# Redesigning an Antibody Fv Against a DUF2007 Domain Protein

The target is a DUF2007 domain-containing protein from Cytophagales: MGNWVTVFKEKDRMRAELLKNELENNNIETVILDKVDHNYPVLGIVEIKVLESQKTLAEQIINDFRIDD

The starting design is an antibody Fv, a heavy chain (HC) and a light chain (LC), each numbered sequentially: VH: QVQLVQSGAEVKKPGSSVKVSCKASGYISTKTLINWVRQAPGQGLEWMGEILLSSGGAYYNEKFKAKATITADKSTSTAYMELSSLRSEDTAVYYCARNSLRHSLLLAYWGQGTTVTVSS VL: DIQMTQSPSSLSASVGDRVTITCRASQDIENSLNWYQQKPGKAPKLLIYYTKWLQSGVPSRFSGSGSGTDFTFTISSLQPEDIATYFCQQFDDFLWTFGGGTKVEIK

Here is the predicted structure of the unmutated complex.
């Protein structure tokens, strides 16, 4: 019923799964879509999707999760 | 700590080739991608392609597929880009850039650029 | 290919002015857009990723907004060190493309 929107993209499926777990720990239902291009090397593009109604909360969690490098 | 150091400037005649290097240092993983970006004088940026250092698998912008060959030497953490059949319009600064350690779609680290000048 | 149309191509403003740059994608890219700053003779520097998130160490006077096809980059109070060319870049698909750039100068 609700629209699924992309809130983050990643080439590393394992890192996408970690972010999915963080979103779900905050009661945000999360779906991973793995885009495949047969001409592309090992790393694809993985999309993290949530319901549009939870987009803003998801984005806040993603921003807090962004401890990088 | 993460650094990309590129080879020095090159002046080439039309019809020749050039090979630019990009040595990555700091944390290197099996997921490290090196990207190549071109900037002609006074122009914007064009993404040319990327290579996964661990496998040497490369993916090209179709526009540059006949011009550029992207390779890697895993043992030295170095990516290379060879430009063939150089023409005056290949004069540009060529940058290498690598993805963020946590966000693979962000070009967070850039080399200093390599100026390639093609003139008769 | 996803074309990125950036405007204006150049602008001049006074120190303290609010500066706004726009970027339009030829198709819906959701929020898959980065902004870079490039000072003369230097490599681009990532300022904003995923439309609106500031890269570490980037001053808060920089911001981004938008979604779908229309995106805005703002400098709330222009400083002398902000003289640079600014580029948007989409990462919605495997082929990344940049906007044509906006050169920002001080009057």
């Amino acid at each position: 019923m609700g629209n699924w929107v992309t809130v983050f993209k990643e080439k590393d499926r394992m890192r996408a799964e970690l972010l999915k777990n963080e979103l779900e720990n905050n009661n945000i239902e999360t779906v991973i879509l793995d885009k495949v291009d047969h001409n592309y090397p090992v790393l694809g593009i993985v999309e993290i999707k949530v319901l549009e109604s939870q987009k803003t909360l998801a984005e806040q969690i993603i921003n807090d999760f962004r401890i990088d490098d | 700590q993460v650094q990309l150091v590129q080879s020095g400037a090159e002046v080439k005649k039309p019809g020749s080739s050039v090979k630019v290097s990009c040595k990555a240092s700091g944390y290197i993983s099996t997921k490290t991608l090196i990207n190549w970006v071109r900037q002609a004088p006074g122009q914007g940026l064009e993404w040319m392609g990327e290579i996964l250092l661990s496998s040497g698998g490369a993916y090209y912008n179709e526009k540059f597929k006949a011009k550029a060959t992207i390779t890697a030497d895993k043992s030295t953490s170095t990516a290379y880009m060879e430009l063939s059949s150089l023409r005056s319009e290949d004069t540009a600064v060529y940058y290498c850039a690598r993805n963020s350690l946590r966000h693979s779609l962000l070009l967070a680290y850039w080399g200093q650029g390599t100026t390639v000048t093609v003139s008769s | 290919d996803i074309q990125m149309t950036q405007s204006p191509s150049s602008l001049s403003a006074s120190v303290g002015d609010r500066v706004t740059i726009t970027c339009r994608a030829s198709q819906d890219i959701e929020n898959s857009l980065n902004w870079y700053q490039q000072k003369p003779g230097k490599a681009p520097k990532l300022l904003i990723y995923y439309t609106k998130w500031l890269q570490s160490g980037v001053p808060s006077r920089f911001s981004g907004s938008g979604s779908g096809t229309d995106f805005t980059f703002t400098i709330s109070s222009l400083q002398p060190e902000d003289i640079a060319t600014y580029f948007c870049q989409q990462f919605d698909d495997f082929l990344w493309t940049f906007g044509g750039g906006t050169k920002v100068e001080i009057k």

Every structure, contact and outcome described here is a model's prediction; none has been measured in an experiment.

## 1. HC L105->G / LC W96->S

What happens when two hydrophobic side chains are cut down at once? HC L105, in CDR-H3, packs on target K9 and K11. LC W96, in CDR-L3, only grazes target K11. Glycine removes the first side chain entirely, and serine leaves a small polar stub in place of the second.

The variant is predicted to weaken binding, so the starting design remains the baseline. Neither new residue is placed with confidence, so there are no new contacts to read. The likeliest loss is the cover that leucine gives the two target lysines, though the paired replacements can't be separated.

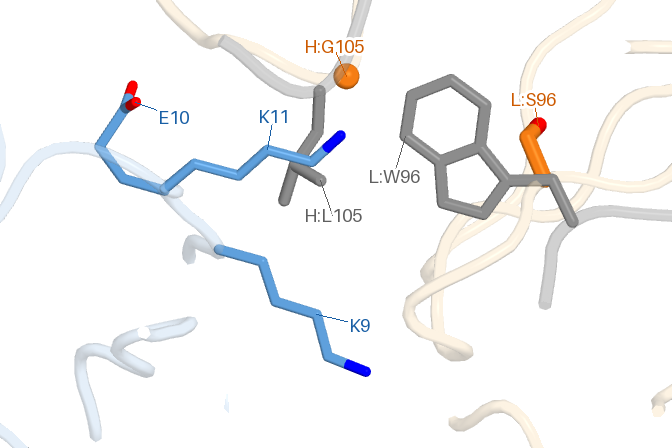
HC L105->G and LC W96->S near target K9, E10 and K11, with the old side chains in gray, the new ones in orange and the target in blue. Dashes in these pictures mark polar contacts in a single prediction; some don't hold up in repeat predictions, and the text doesn't count them.

## 2. HC K31->F / HC H103->N

Can an aromatic ring replace a charge in CDR-H1 while a smaller polar group replaces a ring in CDR-H3? HC K31 packs on target D12 and L43. HC H103 packs on target F8 and R66.

This pair is predicted to strengthen binding and becomes the new baseline. F31 still reaches D12 and L43 and adds K11. N103 keeps F8, trades R66 for E10, and its side chain hydrogen-bonds to the backbone of K9. One plausible reason is that phenylalanine takes a positive charge away from the neighborhood of K11, but the model doesn't show how much each replacement contributes.

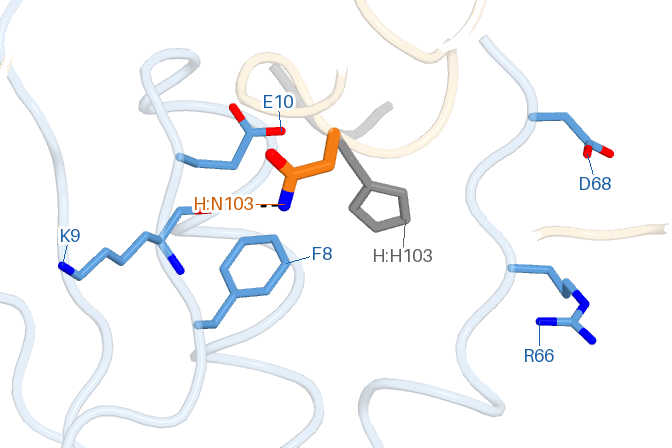
HC H103->N beside target F8, K9, E10, R66 and D68.

## 3. HC S55->N / HC L101->P / HC R102->W

Does a large aromatic side chain suit the middle of CDR-H3 better than a charged one? In the baseline, the HC R102 side chain hydrogen-bonds to the backbone of target N63 but lies close to R66, another positive charge. Its backbone also bonds to target R15. Next to it, HC L101 packs on target D69 and makes its own backbone hydrogen bond to R15. HC S55, in CDR-H2, has no steady contact with the target.

The triple variant is predicted to strengthen binding, and all three replacements carry forward. W102 now packs on F8, R66 and I67 while keeping its backbone bond to R15. P101 keeps only its backbone bond to R15, and N55 merely brushes V42. The broad change at 102 suggests that an aromatic surface suits this patch better than a second positive charge beside R66, although the three replacements are tested only together.

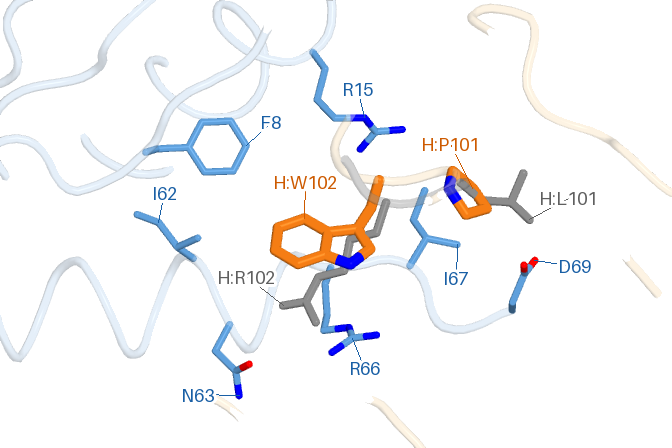
HC R102->W and HC L101->P among target F8, R15, I62, N63, R66, I67 and D69.

## 4. LC N31->D / LC D92->N

What if a negative charge is added at one light-chain position and removed at another? LC N31, in CDR-L1, sits at the edge of target T6 and E59. LC D92, in CDR-L3, holds target K9 with both a salt bridge and a backbone hydrogen bond.

The swap is predicted to strengthen binding, and the baseline moves again. D31 forms a salt bridge with target K55, though it also sits near the like charge of E59. N92 gives up its salt bridge but still hydrogen-bonds to K9 through both side chain and backbone, while LC E30 picks up a salt bridge to that lysine. A reasonable inference is that the new charge pairing with K55 helps, but the result belongs to the pair.

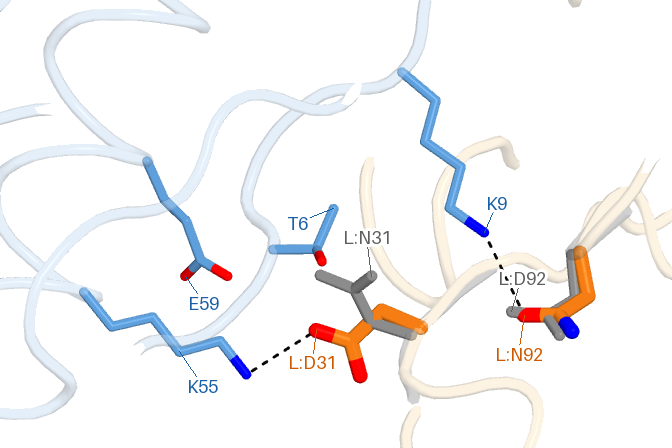
LC N31->D and LC D92->N near target T6, K9, K55 and E59.

## 5. HC L52->F / LC S56->G

Is there room for a bigger hydrophobic residue in CDR-H2? HC L52 packs on target L43. The other replacement is in CDR-L2, where LC S56 just reaches target D68.

Binding is predicted to weaken, and the baseline stays put. F52 packs on the same L43, so the added ring brings no new partner, and G56 only grazes R66. Elsewhere, HC Y59 loses its contacts with target D37, and LC N92 loses its backbone bond to K9. The bulk of phenylalanine may disturb its surroundings, but the contacts don't settle the cause.

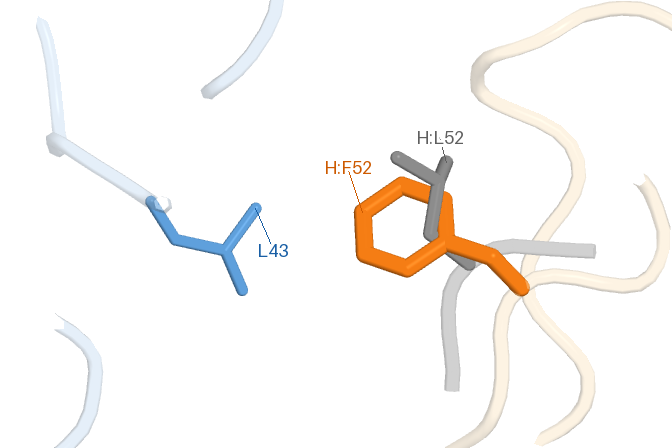
HC L52->F against target L43.

## 6. HC P101->K

What does a flexible, charged residue do in place of proline at the start of the CDR-H3 tip? HC P101 offers only a backbone hydrogen bond to target R15. This time nothing else is changed.

The variant is predicted to strengthen binding, and K101 joins the baseline. Its backbone now bonds to both R15 and D69, and its side chain packs on I67. Nearby, HC Y109 regains a hydrogen bond to D69. Proline's backbone has less capacity for hydrogen bonding than that of other residues, which may be why its replacement helps.

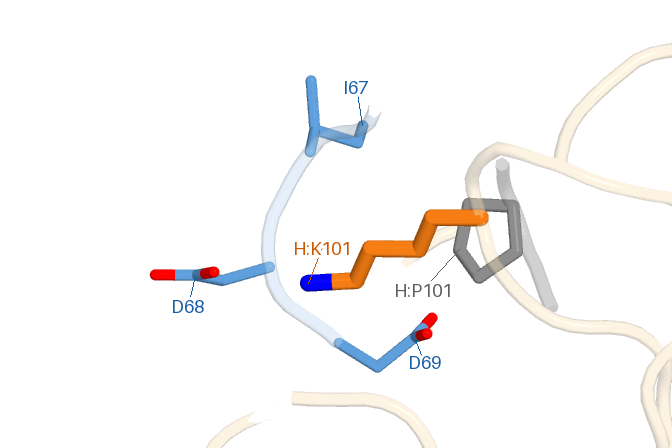
HC P101->K beside target I67, D68 and D69.

## 7. HC W102->L / HC N103->R

Does position 102 need an aromatic ring, or will any hydrophobic side chain do? HC W102 packs on target F8, R66 and I67, with a backbone bond to R15. Its neighbor, HC N103, hydrogen-bonds through its side chain to the backbone of target K9.

Predicted binding weakens sharply, and both replacements are dropped. L102 keeps the backbone bond but packs only on R15 and R66, losing F8 and I67. R103 loses the bond to K9 and settles for loose contact with F8, E10 and I62. Leucine's smaller, nonaromatic surface probably covers this patch less well, while arginine's part in the loss can't be isolated.

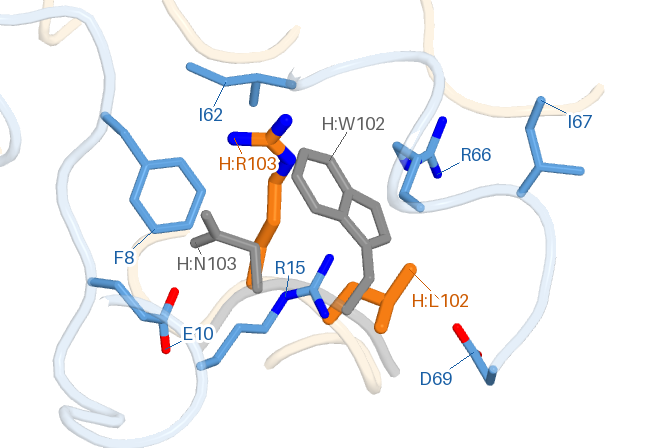
HC W102->L and HC N103->R near target F8, E10, R15, I62, R66, I67 and D69.

## 8. HC F31->L / HC S100->D / HC L105->R

How do two new charges in CDR-H3 fare alongside a smaller hydrophobic residue in CDR-H1? HC F31 packs on target K11 and D12, HC S100 sits at the fringe of D69, and HC L105 packs on K9, E10 and K11.

The triple variant is predicted to weaken binding greatly, leaving the baseline unchanged. The model gives no confident placement for any of the three new residues, so contacts can't explain the loss. Charge offers a cautious reason: aspartate would approach the negative D69, and arginine would enter a site flanked by two lysines.

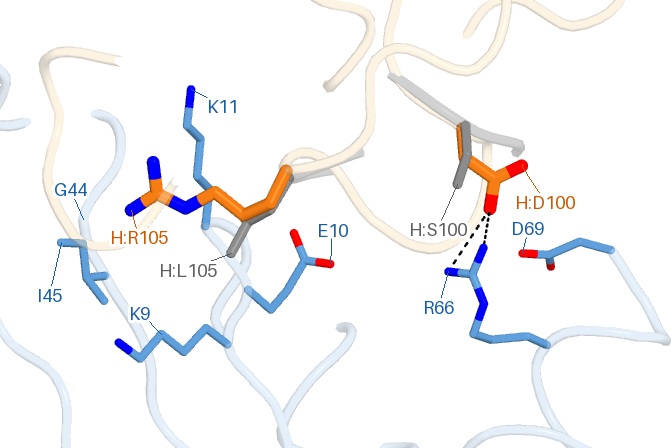
HC L105->R and HC S100->D near target K9, E10, K11, G44, I45, R66 and D69.

## 9. HC S104->N / LC Y50->L

Can a slightly longer polar side chain stand in for a serine at the center of CDR-H3? HC S104 hydrogen-bonds to target E10 through both backbone and side chain, and its side chain also bonds to the backbone of K11. LC Y50, in CDR-L2, packs on target F8 and bonds to the backbone of K9.

With both replacements, binding is predicted to weaken by a wide margin, and the baseline holds. N104 keeps both bonds to E10 but loses the one to K11. L50 is left with a faint touch on V7. Leucine can't replace tyrosine's side-chain hydrogen bond, so polar contacts are lost at both sites.

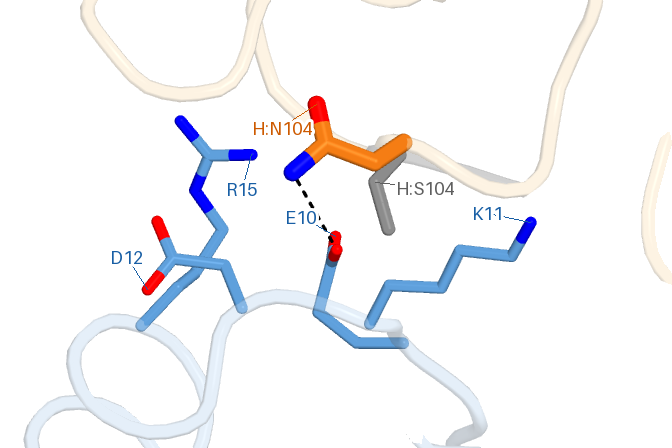
HC S104->N beside target E10, K11, D12 and R15.

## 10. HC W102->R / HC N103->D

Would arginine work at 102 now that its surroundings have changed? HC W102 still packs on target F8, R66 and I67, and the side chain of HC N103 still bonds to the backbone of K9. Here arginine replaces the first and aspartate the second.

The prediction is a large loss of binding, so neither is kept. Yet R102 makes plenty of contacts: a salt bridge with D68, packing on F65, R66, D68 and D69, and a hydrogen bond to the backbone of F65. D103 pairs with R66 and packs on F8 but lies close to the like charge of E10. The new charge pairs don't seem to make up for losing tryptophan's contacts with F8 and I67 and asparagine's bond to K9.

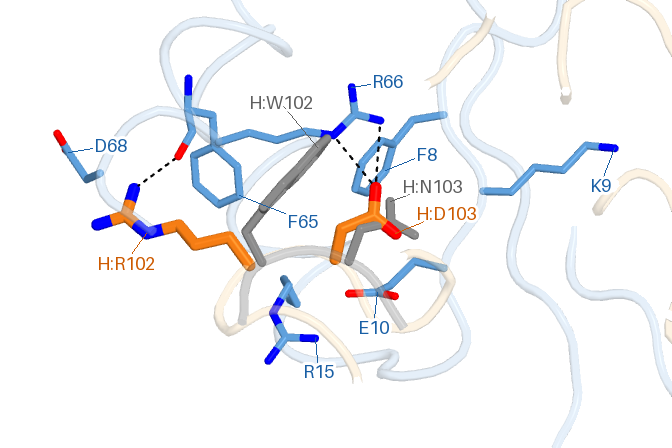
HC W102->R and HC N103->D among target F8, K9, E10, R15, F65, R66 and D68.

## 11. HC S104->L

What does position 104 do with a purely hydrophobic side chain? HC S104 has the same three hydrogen bonds as before, two to target E10 and one to the backbone of K11. It is the only residue replaced.

Binding is predicted to weaken greatly, and serine stays in the baseline. L104 keeps its backbone bond to E10 and packs on E10, K11 and R15, but both side-chain hydrogen bonds are gone. Leucine's side chain can't form them, and the extra packing evidently doesn't compensate in the model.

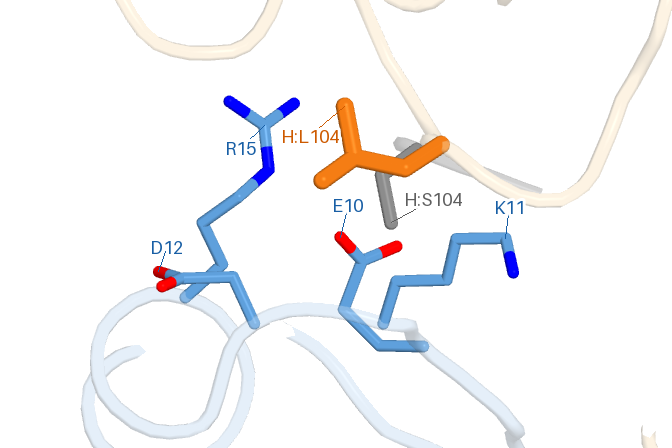
HC S104->L near target E10, K11, D12 and R15.

## 12. HC A58->L / HC L105->Q

Can a polar but uncharged side chain serve at 105? HC L105 packs on target K9, E10 and K11. In CDR-H2, HC A58 barely meets target Y40 and L43, and leucine replaces it.

The variant is predicted to strengthen binding, and both replacements enter the baseline. Q105 still packs on K9 and K11, and L58 has the same marginal contacts as alanine. Elsewhere, HC E62 gains a hydrogen bond to Y40, and S104 now packs on K11. Glutamine may suit these charged neighbors because it is polar without adding charge, but its share of the gain isn't isolated.

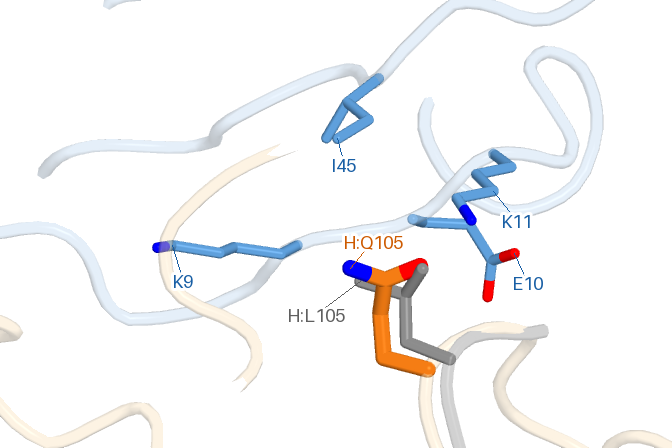
HC L105->Q beside target K9, E10, K11 and I45.

## 13. HC E50->M / LC F91->Y

How much rests on a buried-looking acid in CDR-H2? HC E50 forms a salt bridge with target K11 and packs on K11 and L43. LC F91, in CDR-L3, packs on target K9 and gains a hydroxyl in this variant.

The pair is predicted to weaken binding severely, and the baseline survives intact. Neither new residue is placed confidently. Methionine has no charge to offer K11, so the lost salt bridge is a likely factor, while the effect of Y91 remains unknown.

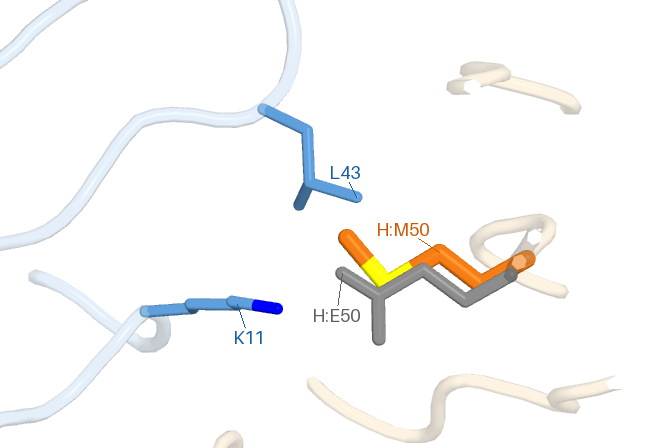
HC E50->M near target K11 and L43, with the variant laid onto the earlier design's pose.

## 14. HC S104->G / LC Y50->N

What remains at 104 if the side chain disappears? HC S104 bonds to target E10 and K11 and now packs on K11 too. LC Y50 keeps its packing on F8 and its bond to the backbone of K9, and asparagine takes its place.

Predicted binding drops heavily, and both original residues stay. G104 retains only the backbone bond to E10, and N50 has no steady contact with the target. A few neighbors gain packing, including Q105 on E10. The simplest inference is that glycine can't supply serine's side-chain hydrogen bonds, with the loss of tyrosine's contacts possibly adding to the damage.

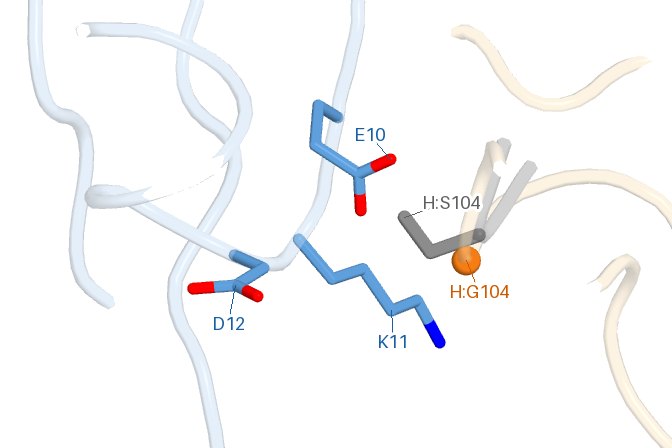
HC S104->G beside target E10, K11 and D12.

## 15. HC K101->N

Does position 101 need lysine's charge? HC K101 currently contacts the target through backbone hydrogen bonds to R15 and D69. Asparagine is shorter and neutral, and it is the sole replacement.

Predicted binding is essentially unchanged, so the baseline keeps lysine. N101 preserves both backbone bonds and adds a side-chain bond to the backbone of D68, while LC S56 loses its packing on that aspartate. Since the backbone contacts persist, the charge itself appears to matter little here.

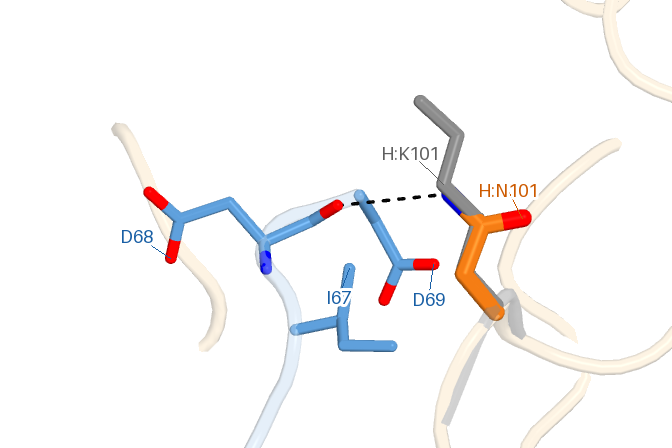
HC K101->N near target I67, D68 and D69.

## 16. HC F31->I / HC N103->H

Can a branched aliphatic residue replace the ring at 31, and can histidine return at 103? HC F31 packs on target K11 and D12. HC N103 packs on F8 and bonds through its side chain to the backbone of K9.

Together they are predicted to weaken binding, and the baseline is retained. I31 packs on K11, D12 and also L43, so its own contacts show no deficit. H103 keeps F8 but loses the bond to K9, and HC E50 no longer packs on K11 or L43. The lost polar contact at 103 is a plausible contributor, not a proven one.

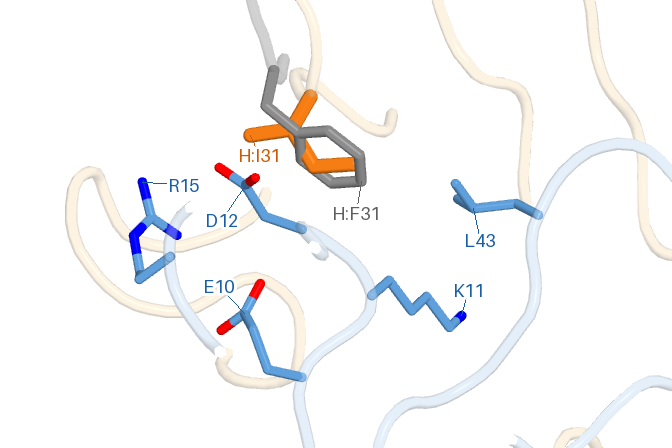
HC F31->I near target E10, K11, D12, R15 and L43.

## 17. HC Y59->F / LC Y49->V

Are two tyrosine hydroxyls worth keeping? HC Y59, in CDR-H2, hydrogen-bonds to target D37 and packs on D37 and Y40. LC Y49, a framework residue, bonds to and packs on target R66. Phenylalanine keeps the first ring, while valine removes the second.

The prediction is about level with the baseline, which therefore stands. F59 loses the hydrogen bond but keeps its packing on D37 and Y40. V49 has no steady contact, though LC Q55 picks up a hydrogen bond to R66. That substitute may soften the loss.

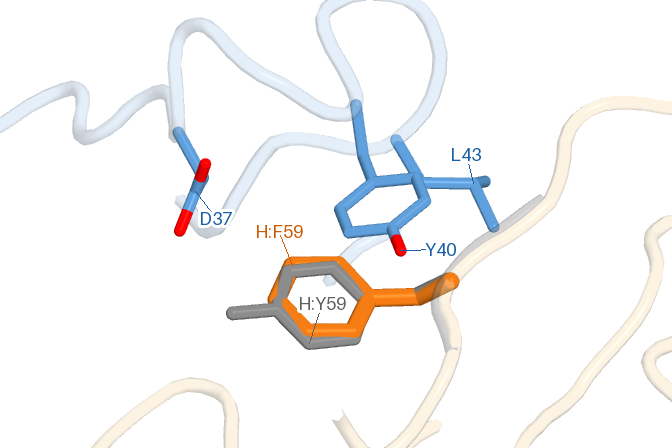
HC Y59->F beside target D37, Y40 and L43.

## What this target wants from a binder

The best design overall is the variant from section 12, predicted to bind far more strongly than the start. It carries HC K31->F, S55->N, A58->L, L101->K, R102->W, H103->N and L105->Q, plus LC N31->D and D92->N: VH: QVQLVQSGAEVKKPGSSVKVSCKASGYISTFTLINWVRQAPGQGLEWMGEILLSNGGLYYNEKFKAKATITADKSTSTAYMELSSLRSEDTAVYYCARNSKWNSQLLAYWGQGTTVTVSS VL: DIQMTQSPSSLSASVGDRVTITCRASQDIEDSLNWYQQKPGKAPKLLIYYTKWLQSGVPSRFSGSGSGTDFTFTISSLQPEDIATYFCQQFNDFLWTFGGGTKVEIK

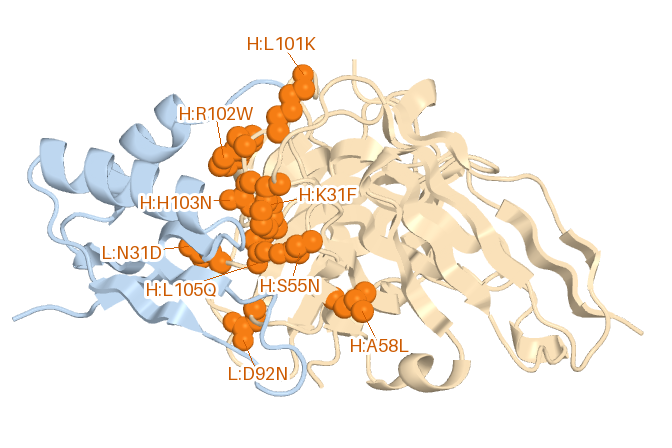
The whole final complex, with the target in pale blue, the binder in pale orange and the side chains that differ from the start as orange spheres.

The predictions place the heart of this interface in CDR-H3. At HC 104 they favor serine: leucine alone costs a great deal, and asparagine and glycine also fare badly, though each arrives with a change at LC Y50. A small side chain that hydrogen-bonds to both E10 and the K11 backbone seems to be what counts.

At HC 102 they favor tryptophan, whose broad aromatic surface covers F8, R66 and I67. Leucine and arginine both do much worse there, each alongside a change at 103. At 103, asparagine's bond to the K9 backbone looks useful, but no trial isolates it. Position 101 tolerates lysine or asparagine, and lysine is favored over proline.

Around K9 and K11, the binder does best with polar or negative partners. HC E50 likely matters for its salt bridge to K11, and glutamine is the favored choice at 105, where the variants with glycine and arginine lose ground. Phenylalanine at HC 31 and tyrosine at LC 50 are also favored, though their alternatives are tested only in combination.

The predictions advise against placing positive charge beside the lysines or R66, negative charge beside E10 or D69, and greasy side chains where a hydrogen bond is needed. They also caution against counting contacts: arginine at 102 makes many and still falls far behind.